# Mutating a helical minibinder against a DUF2267 protein

The starting design was a 71-residue minibinder with two helices laid against its target, a DUF2267 domain-containing protein from Chelatococcus reniformis.

Target sequence: MIKTSLHAFAERTLDAAKISSNDVRELATRILPHDIMHRDEADLLIALDRMIDDKPTAWDDLFVRLIVDFVVWSMRPTGRVNADIAAWLTTSLAAGNGPTEAGVAAALEIVREAEQVDEALVSFVLQGAQDKRRINAPLHPHRQPRAA

Starting binder sequence: HEEEEEEEEEEDEEADEQLERLIEDLIEAFEMYEELMSNGDDPDEEEFEIILLLIEKLAASIRELEEEKEQ

Predicted starting complex, target first:
Amino acid sequence: MIKTSLHAFAERTLDAAKISSNDVRELATRILPHDIMHRDEADLLIALDRMIDDKPTAWDDLFVRLIVDFVVWSMRPTGRVNADIAAWLTTSLAAGNGPTEAGVAAALEIVREAEQVDEALVSFVLQGAQDKRRINAPLHPHRQPRAA
Amino acid sequence: HEEEEEEEEEEDEEADEQLERLIEDLIEAFEMYEELMSNGDDPDEEEFEIILLLIEKLAASIRELEEEKEQ
């Protein structure tokens, strides 16, 4: 499902522990000229975003656009984020050391652009905004999401 | 088999649980809104706009869910 050029991109950027501005341009123009077409591609980009800290603003811009367009307009049903999509997306964004700022930004833009959004994604965005604001403030330990 | 009745009961329970989660999230969003307002004269406008957006989406979802239950 993942094309060879995208797999090679992931290996190269992970080995370098960096995504350069030239890497972003190559991704947008050569590797994904038709954007994301499969969930596996979204998961790979989300993982790269989580795993690599040294990234330019251009990555954040491209990443958000690709994820938003895929989730809202490529996935079924279009314009809506149902419970299954929300569960997948929030799980992917929150994996490892996530979520990142770009991951929360992508989720926020999905909430902004979609006609209907499952509450799990809205809750995810709420939590991301709260964590950023309260990183040094006392927080009730039981506010983290629980398994259903 | 009574699969059809079972599915209807699960849908009703799912809708009630969804409404409860929506209401809890809306309360949390209002609490965050109040915190931003208590940060003095000029809270972060971006955070403020985000919270208002989330409140709008939650309120819309609650209204749609209530309309479905009335049918």

Binder helix 1 ran along the target from Glu119 to Arg134, also reaching Arg143. Helix 2 lay across the target's Leu108, Val111, Val122, Val125 and Leu126, with binder Lys57 hydrogen bonding to the backbone of target Val111 and Ala114. All structures and effects on binding here are computed predictions, not measurements.

Each variant was made from the best design up to that point, the current lead. Mutations always refer to the binder.

## E28R

Glu28, in helix 1, formed a salt bridge with target Arg143. E28R left the binder a stronger one in the prediction and became the current lead.

Arg28 gave up that bridge but packed on the target's Leu126 and hydrogen bonded to its Gln127 and Gln130, while binder Lys57 gained contact with target Val122. Arginine probably suited this spot because its long stem can cover a leucine while its tip reaches polar groups.

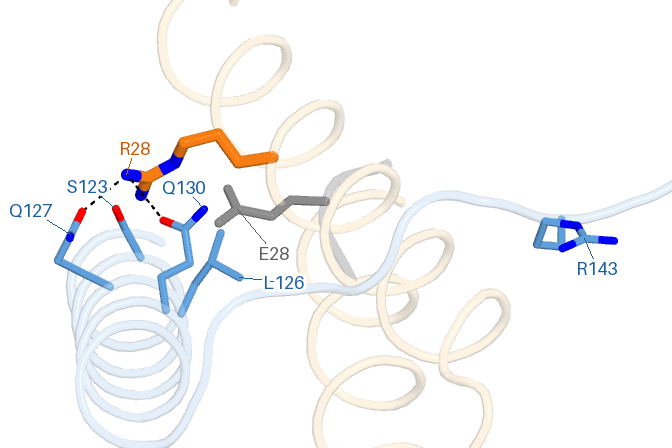
E28R near target Leu126, Gln127, Gln130 and Arg143, with the old side chain gray, the new one orange and target residues blue. Each close-up shows one of several predicted models, with close polar atoms joined by dashes; the text counts only contacts that most of the models share.

## I27R + M32F

In helix 1, Ile27 had no lasting target contact, while Met32 lay against target Ala129, Gln130 and Arg133. The binding call for the pair was a predicted gain, and both were carried forward.

Arg27 also stayed off the target. Phe32 kept methionine's partners and added Leu126, and binder Arg21 gained a salt bridge to target Glu119. Lost were hydrogen bonds from binder Asp25 to Ser123 and Arg28 to Gln130, and binder Ala29's contact with Leu126. Broader coverage by the ring is a plausible explanation, though neither mutation was tested alone.

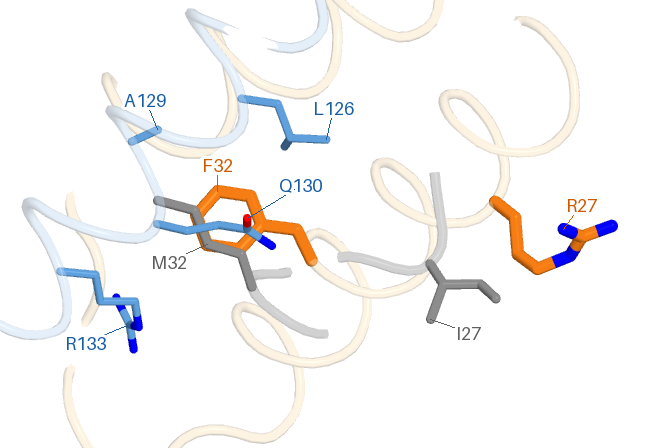
M32F + I27R, with target Leu126, Ala129, Gln130 and Arg133.

## I50W

Ile50, in helix 2, rested on target Leu108. In the I50W variant, predicted recognition of the target was far poorer than in the current lead.

Trp50 touched both Leu108 and Ala129, and binder Arg28 regained its hydrogen bond to Gln130. Despite these added contacts, the indole may have been too bulky for the helices to settle well.

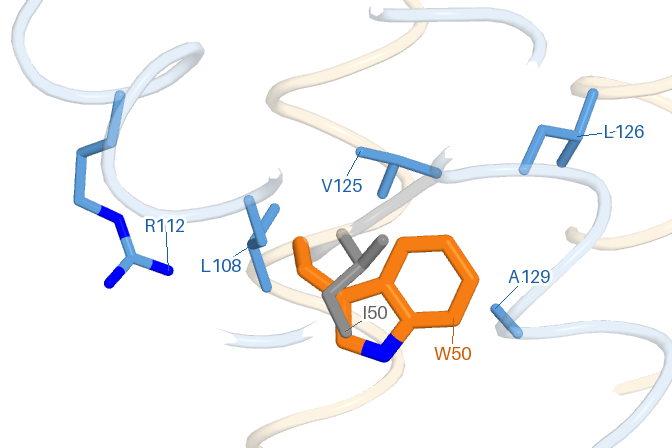
I50W among target Leu108, Arg112, Val125, Leu126 and Ala129.

## L36F + L58Q

Leu36 in helix 1 packed against target Arg133, and Leu58 in helix 2 against target Val122. Together, the mutations left a far weaker predicted binder.

No reliable binding pose emerged. The ring may have crowded Arg133, or glutamine may have put a polar group on a hydrophobic patch, but the two effects could not be separated.

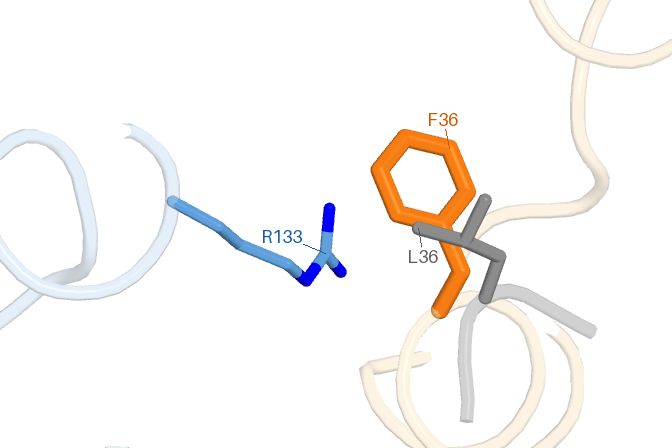
L36F beside target Arg133, with the variant superimposed on the earlier design's pose.

## I50T

This mutation put a smaller, partly polar residue in place of Ile50, the neighbor of target Leu108. The computed binding call was essentially no change, and the lead stood.

Thr50 still packed on Leu108, and binder Asp25 no longer sat close to the like-charged target Glu119. A small branched side chain apparently sufficed at position 50.

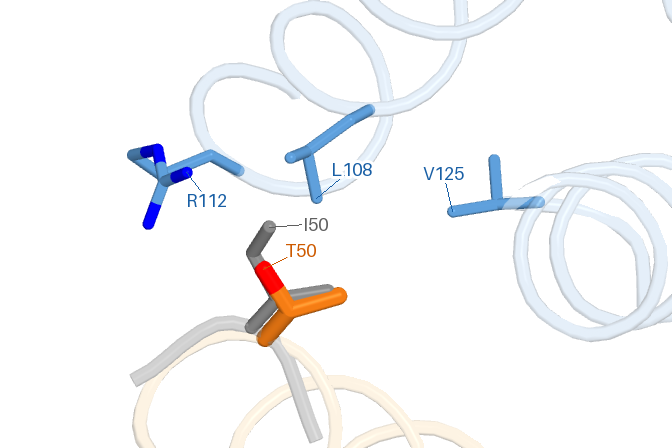
I50T with target Leu108, Arg112 and Val125.

## N39D

Asn39, in the loop between the binder's helices, leaned on target Arg133. With N39D, modelled recognition was about equal to the lead's, so it was not kept.

Asp39 made a salt bridge with Arg133. Binder Glu47 already paired with that arginine, which may explain why another acid added little.

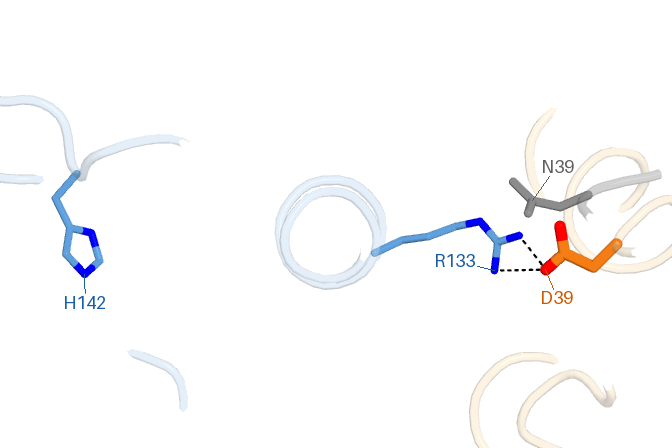
N39D near target Arg133 and His142.

## I51F

Ile51, in helix 2, only grazed target Leu126. I51F left the binder about equally good in the prediction and was set aside.

Phe51 found no consistent partner, although binder Glu35 gained a salt bridge to target Arg134. The position seemed too peripheral for a larger side chain to matter.

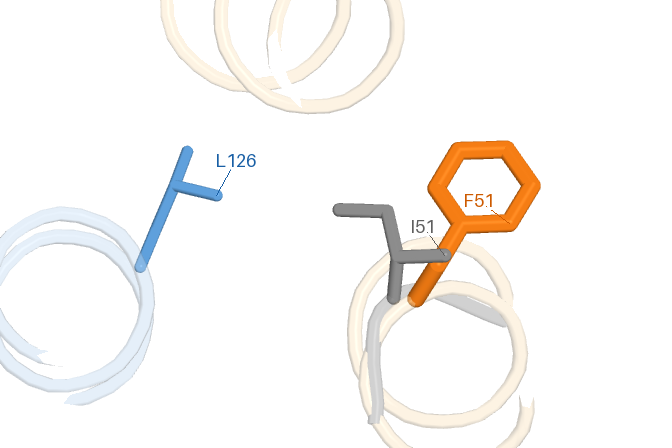
I51F beside target Leu126.

## L22K + E47N

Leu22 in helix 1 packed on target Glu119, and Glu47 in helix 2 held a salt bridge to target Arg133. The predicted binding call for the pair was a large loss.

The variant could not be placed on the target with confidence. Lysine might have been expected to suit Glu119, but the pair removed a nonpolar contact at one end of the interface and a charge pair at the other. Either could have been responsible.

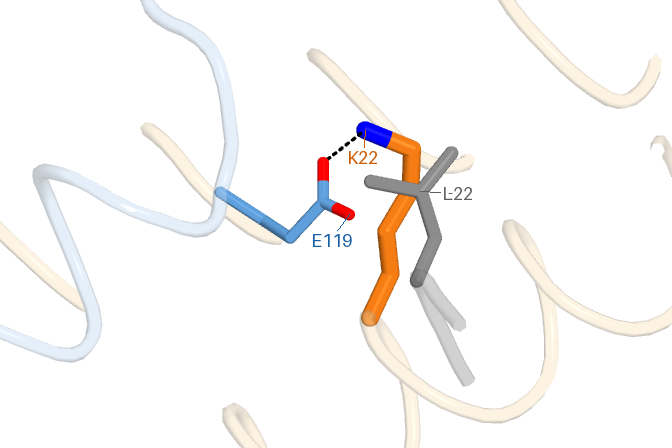
L22K near target Glu119.

## L54R

Leu54, in helix 2, sat against the target's Val122, Val125 and Leu126. In the L54R variant, computed recognition was far poorer than in the lead.

No dependable pose was found. Arginine probably forced a charge into the hydrophobic center of the interface, where burying it would be costly.

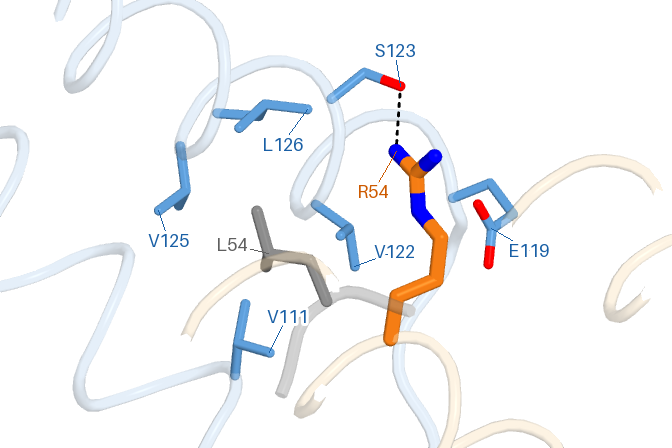
L54R with target Val111, Glu119, Val122, Ser123, Val125 and Leu126.

## I50V

This mutation shortened Ile50, on target Leu108, by one carbon. It left an about equally good binder in the model and was not adopted.

Val50 kept the Leu108 contact. With threonine also tolerated and tryptophan not, compact size appeared to matter more here than hydrophobicity.

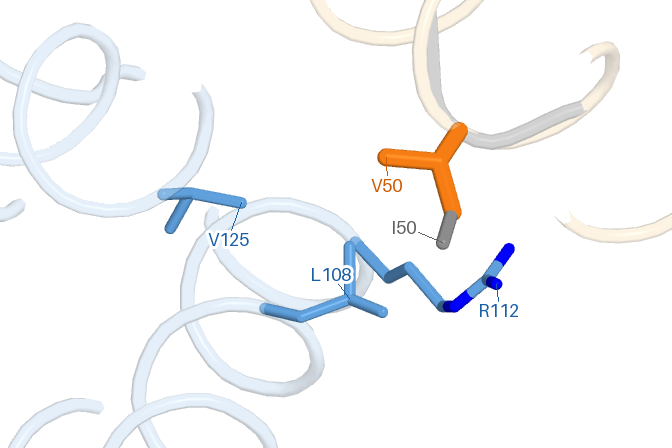
I50V near target Leu108, Arg112 and Val125.

## R21K + E49Y

Arg21 in helix 1 formed a salt bridge with target Glu119, while Glu49 in helix 2 had no regular partner on the target. The binding call was a predicted loss.

Lys21 touched Glu119 without bridging to it, and Tyr49 packed on target Arg112. Losing arginine's longer reach may have hurt, but tyrosine could also have contributed.

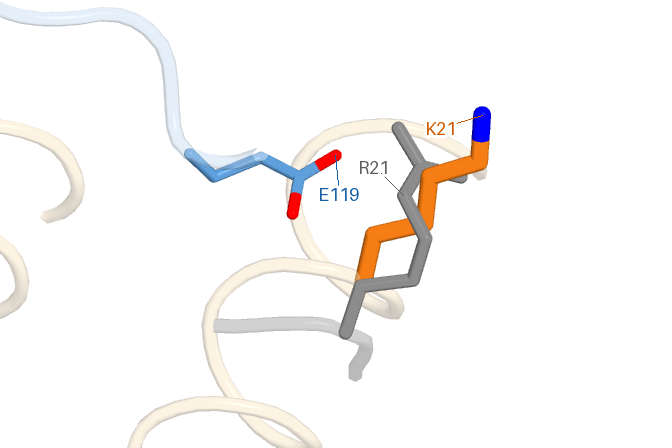
R21K beside target Glu119.

## L36I

Leu36, late in helix 1, lay on target Arg133. In the L36I variant, predicted recognition improved, making it the current lead.

Ile36 only brushed Arg133, while binder Glu47 now packed against that arginine. Moving the side chain's branch closer to the backbone may have given the charge pair room to settle.

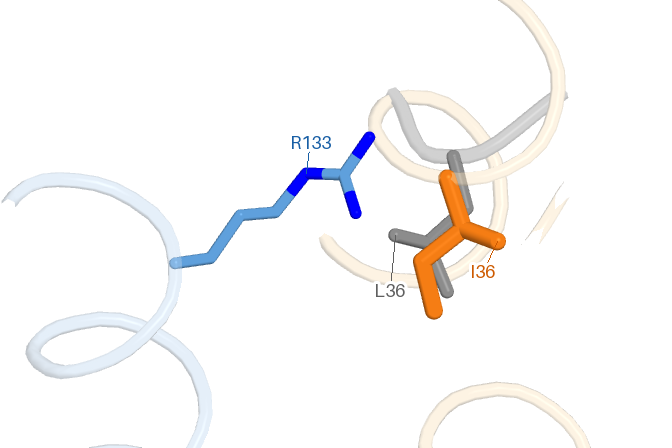
L36I next to target Arg133.

## A59T

Ala59, in helix 2, made no persistent contact with the target. A59T left predicted binding about as strong as before, and the lead was retained.

Thr59 made no lasting contact either, consistent with a position outside the interface.

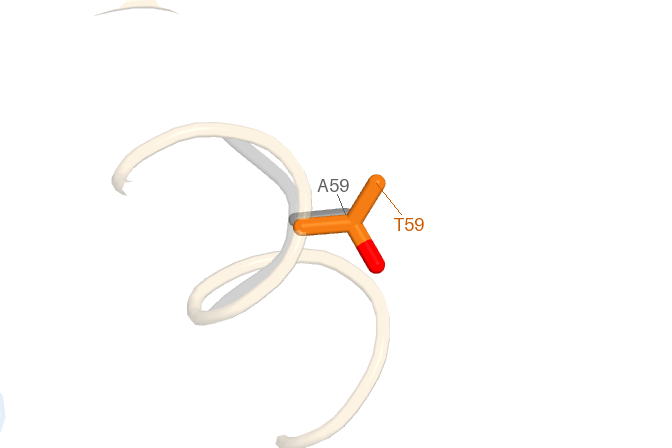
A59T, with no target residue close enough to be drawn.

## D25T + I50T

Asp25 in helix 1 lightly touched target Glu119, Ser123 and Leu126, and Ile50 in helix 2 still rested on target Leu108. The computed binding call was a gain, and both mutations entered the lead.

Thr25 hydrogen bonded to Glu119 and packed on it and Ser123, while Thr50 kept the Leu108 contact. Replacing an acid near Glu119 with a hydrogen bond donor was the likelier cause, since I50T alone had been neutral. That test used an earlier lead, however, and D25T was never tried alone.

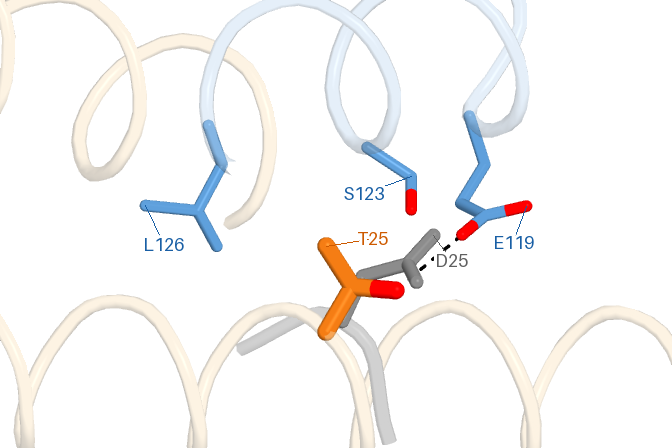
D25T with target Glu119, Ser123 and Leu126.

## Y33R + N39D

Tyr33 in helix 1 had no stable target contact, and the loop's Asn39 packed on target Arg133. Predicted recognition in this variant roughly matched the lead's, and neither mutation was kept.

Arg33 stayed clear of the target. Asp39 again bridged to Arg133, and again the extra charge pair brought no evident benefit.

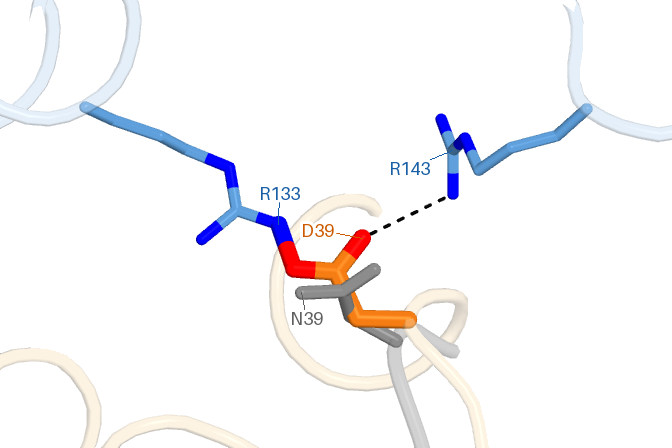
N39D with target Arg133 and Arg143.

## S61I

Ser61, in helix 2, made slight contact with Val117 in a target loop. S61I left the binder about equally good by prediction, so the lead stood.

Ile61 packed on target Glu119 instead. A nonpolar group probably had little to gain from this acidic edge.

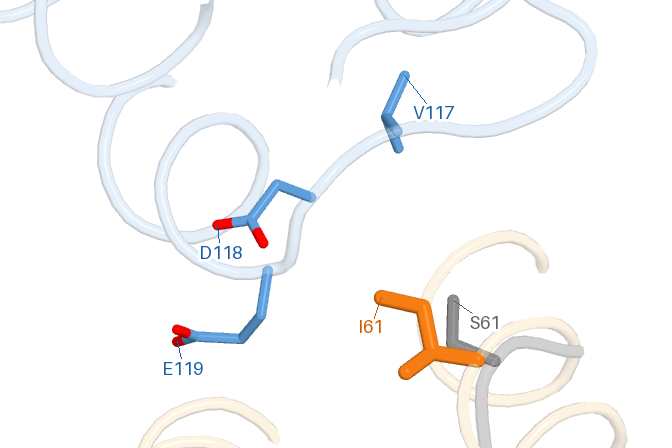
S61I near target Val117, Asp118 and Glu119.

## L26K + S61I

Leu26 in helix 1 had no sustained target contact, and Ser61 skimmed target Val117. The modelled binding call was little or no change, and the pair was not adopted.

Lys26 remained off the target and Ile61 again met Glu119, suggesting that neither position contributed much.

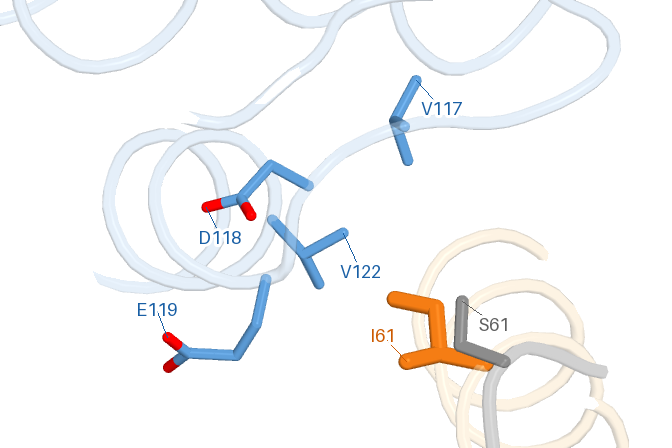
S61I among target Val117, Asp118, Glu119 and Val122.

## The final design

The best design carried D25T + I27R + E28R + M32F + L36I + I50T. It was predicted to bind far better than the starting design, with a confidently modelled interface.

Final binder sequence: HEEEEEEEEEEDEEADEQLERLIETLRRAFEFYEEIMSNGDDPDEEEFETILLLIEKLAASIRELEEEKEQ

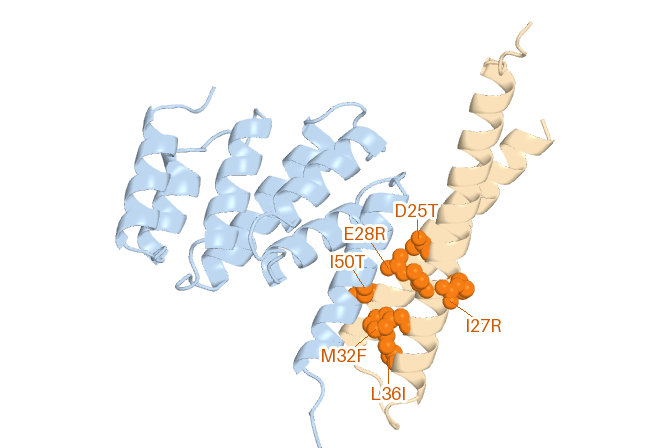
The whole final complex, with the target pale blue, the binder pale orange and side chains that differ from the start as orange spheres.

## What this target wants from a binder

The predictions favor a nonpolar center. Binder Leu54 covered target Val122, Val125 and Leu126, flanked by Leu53 on Val111 and Arg112, Leu58 on Val122, and Phe32 spanning Leu126 to Arg133. Position 50, over target Leu108, suited a compact isoleucine, valine or threonine.

Around that center, they favor well-matched polar groups. Target Glu119 was met by binder Arg21 and the neutral donor Thr25, with Leu22 packed alongside. Binder Arg28 lay over Leu126 and finally hydrogen bonded to Ser123. Target Arg133 paired with binder Glu35 and Glu47, with isoleucine preferred to leucine at nearby position 36. Binder Lys57 and Glu64 hydrogen bonded to the target's backbone and Gln116, respectively, though neither was varied.

The predictions argue against arginine at 54 and tryptophan at 50, and against L36F + L58Q, L22K + E47N and R21K + E49Y as pairs. Extra contacts alone were no guide: an acid at 39 and an isoleucine at 61 each made a new interaction without improving predicted binding.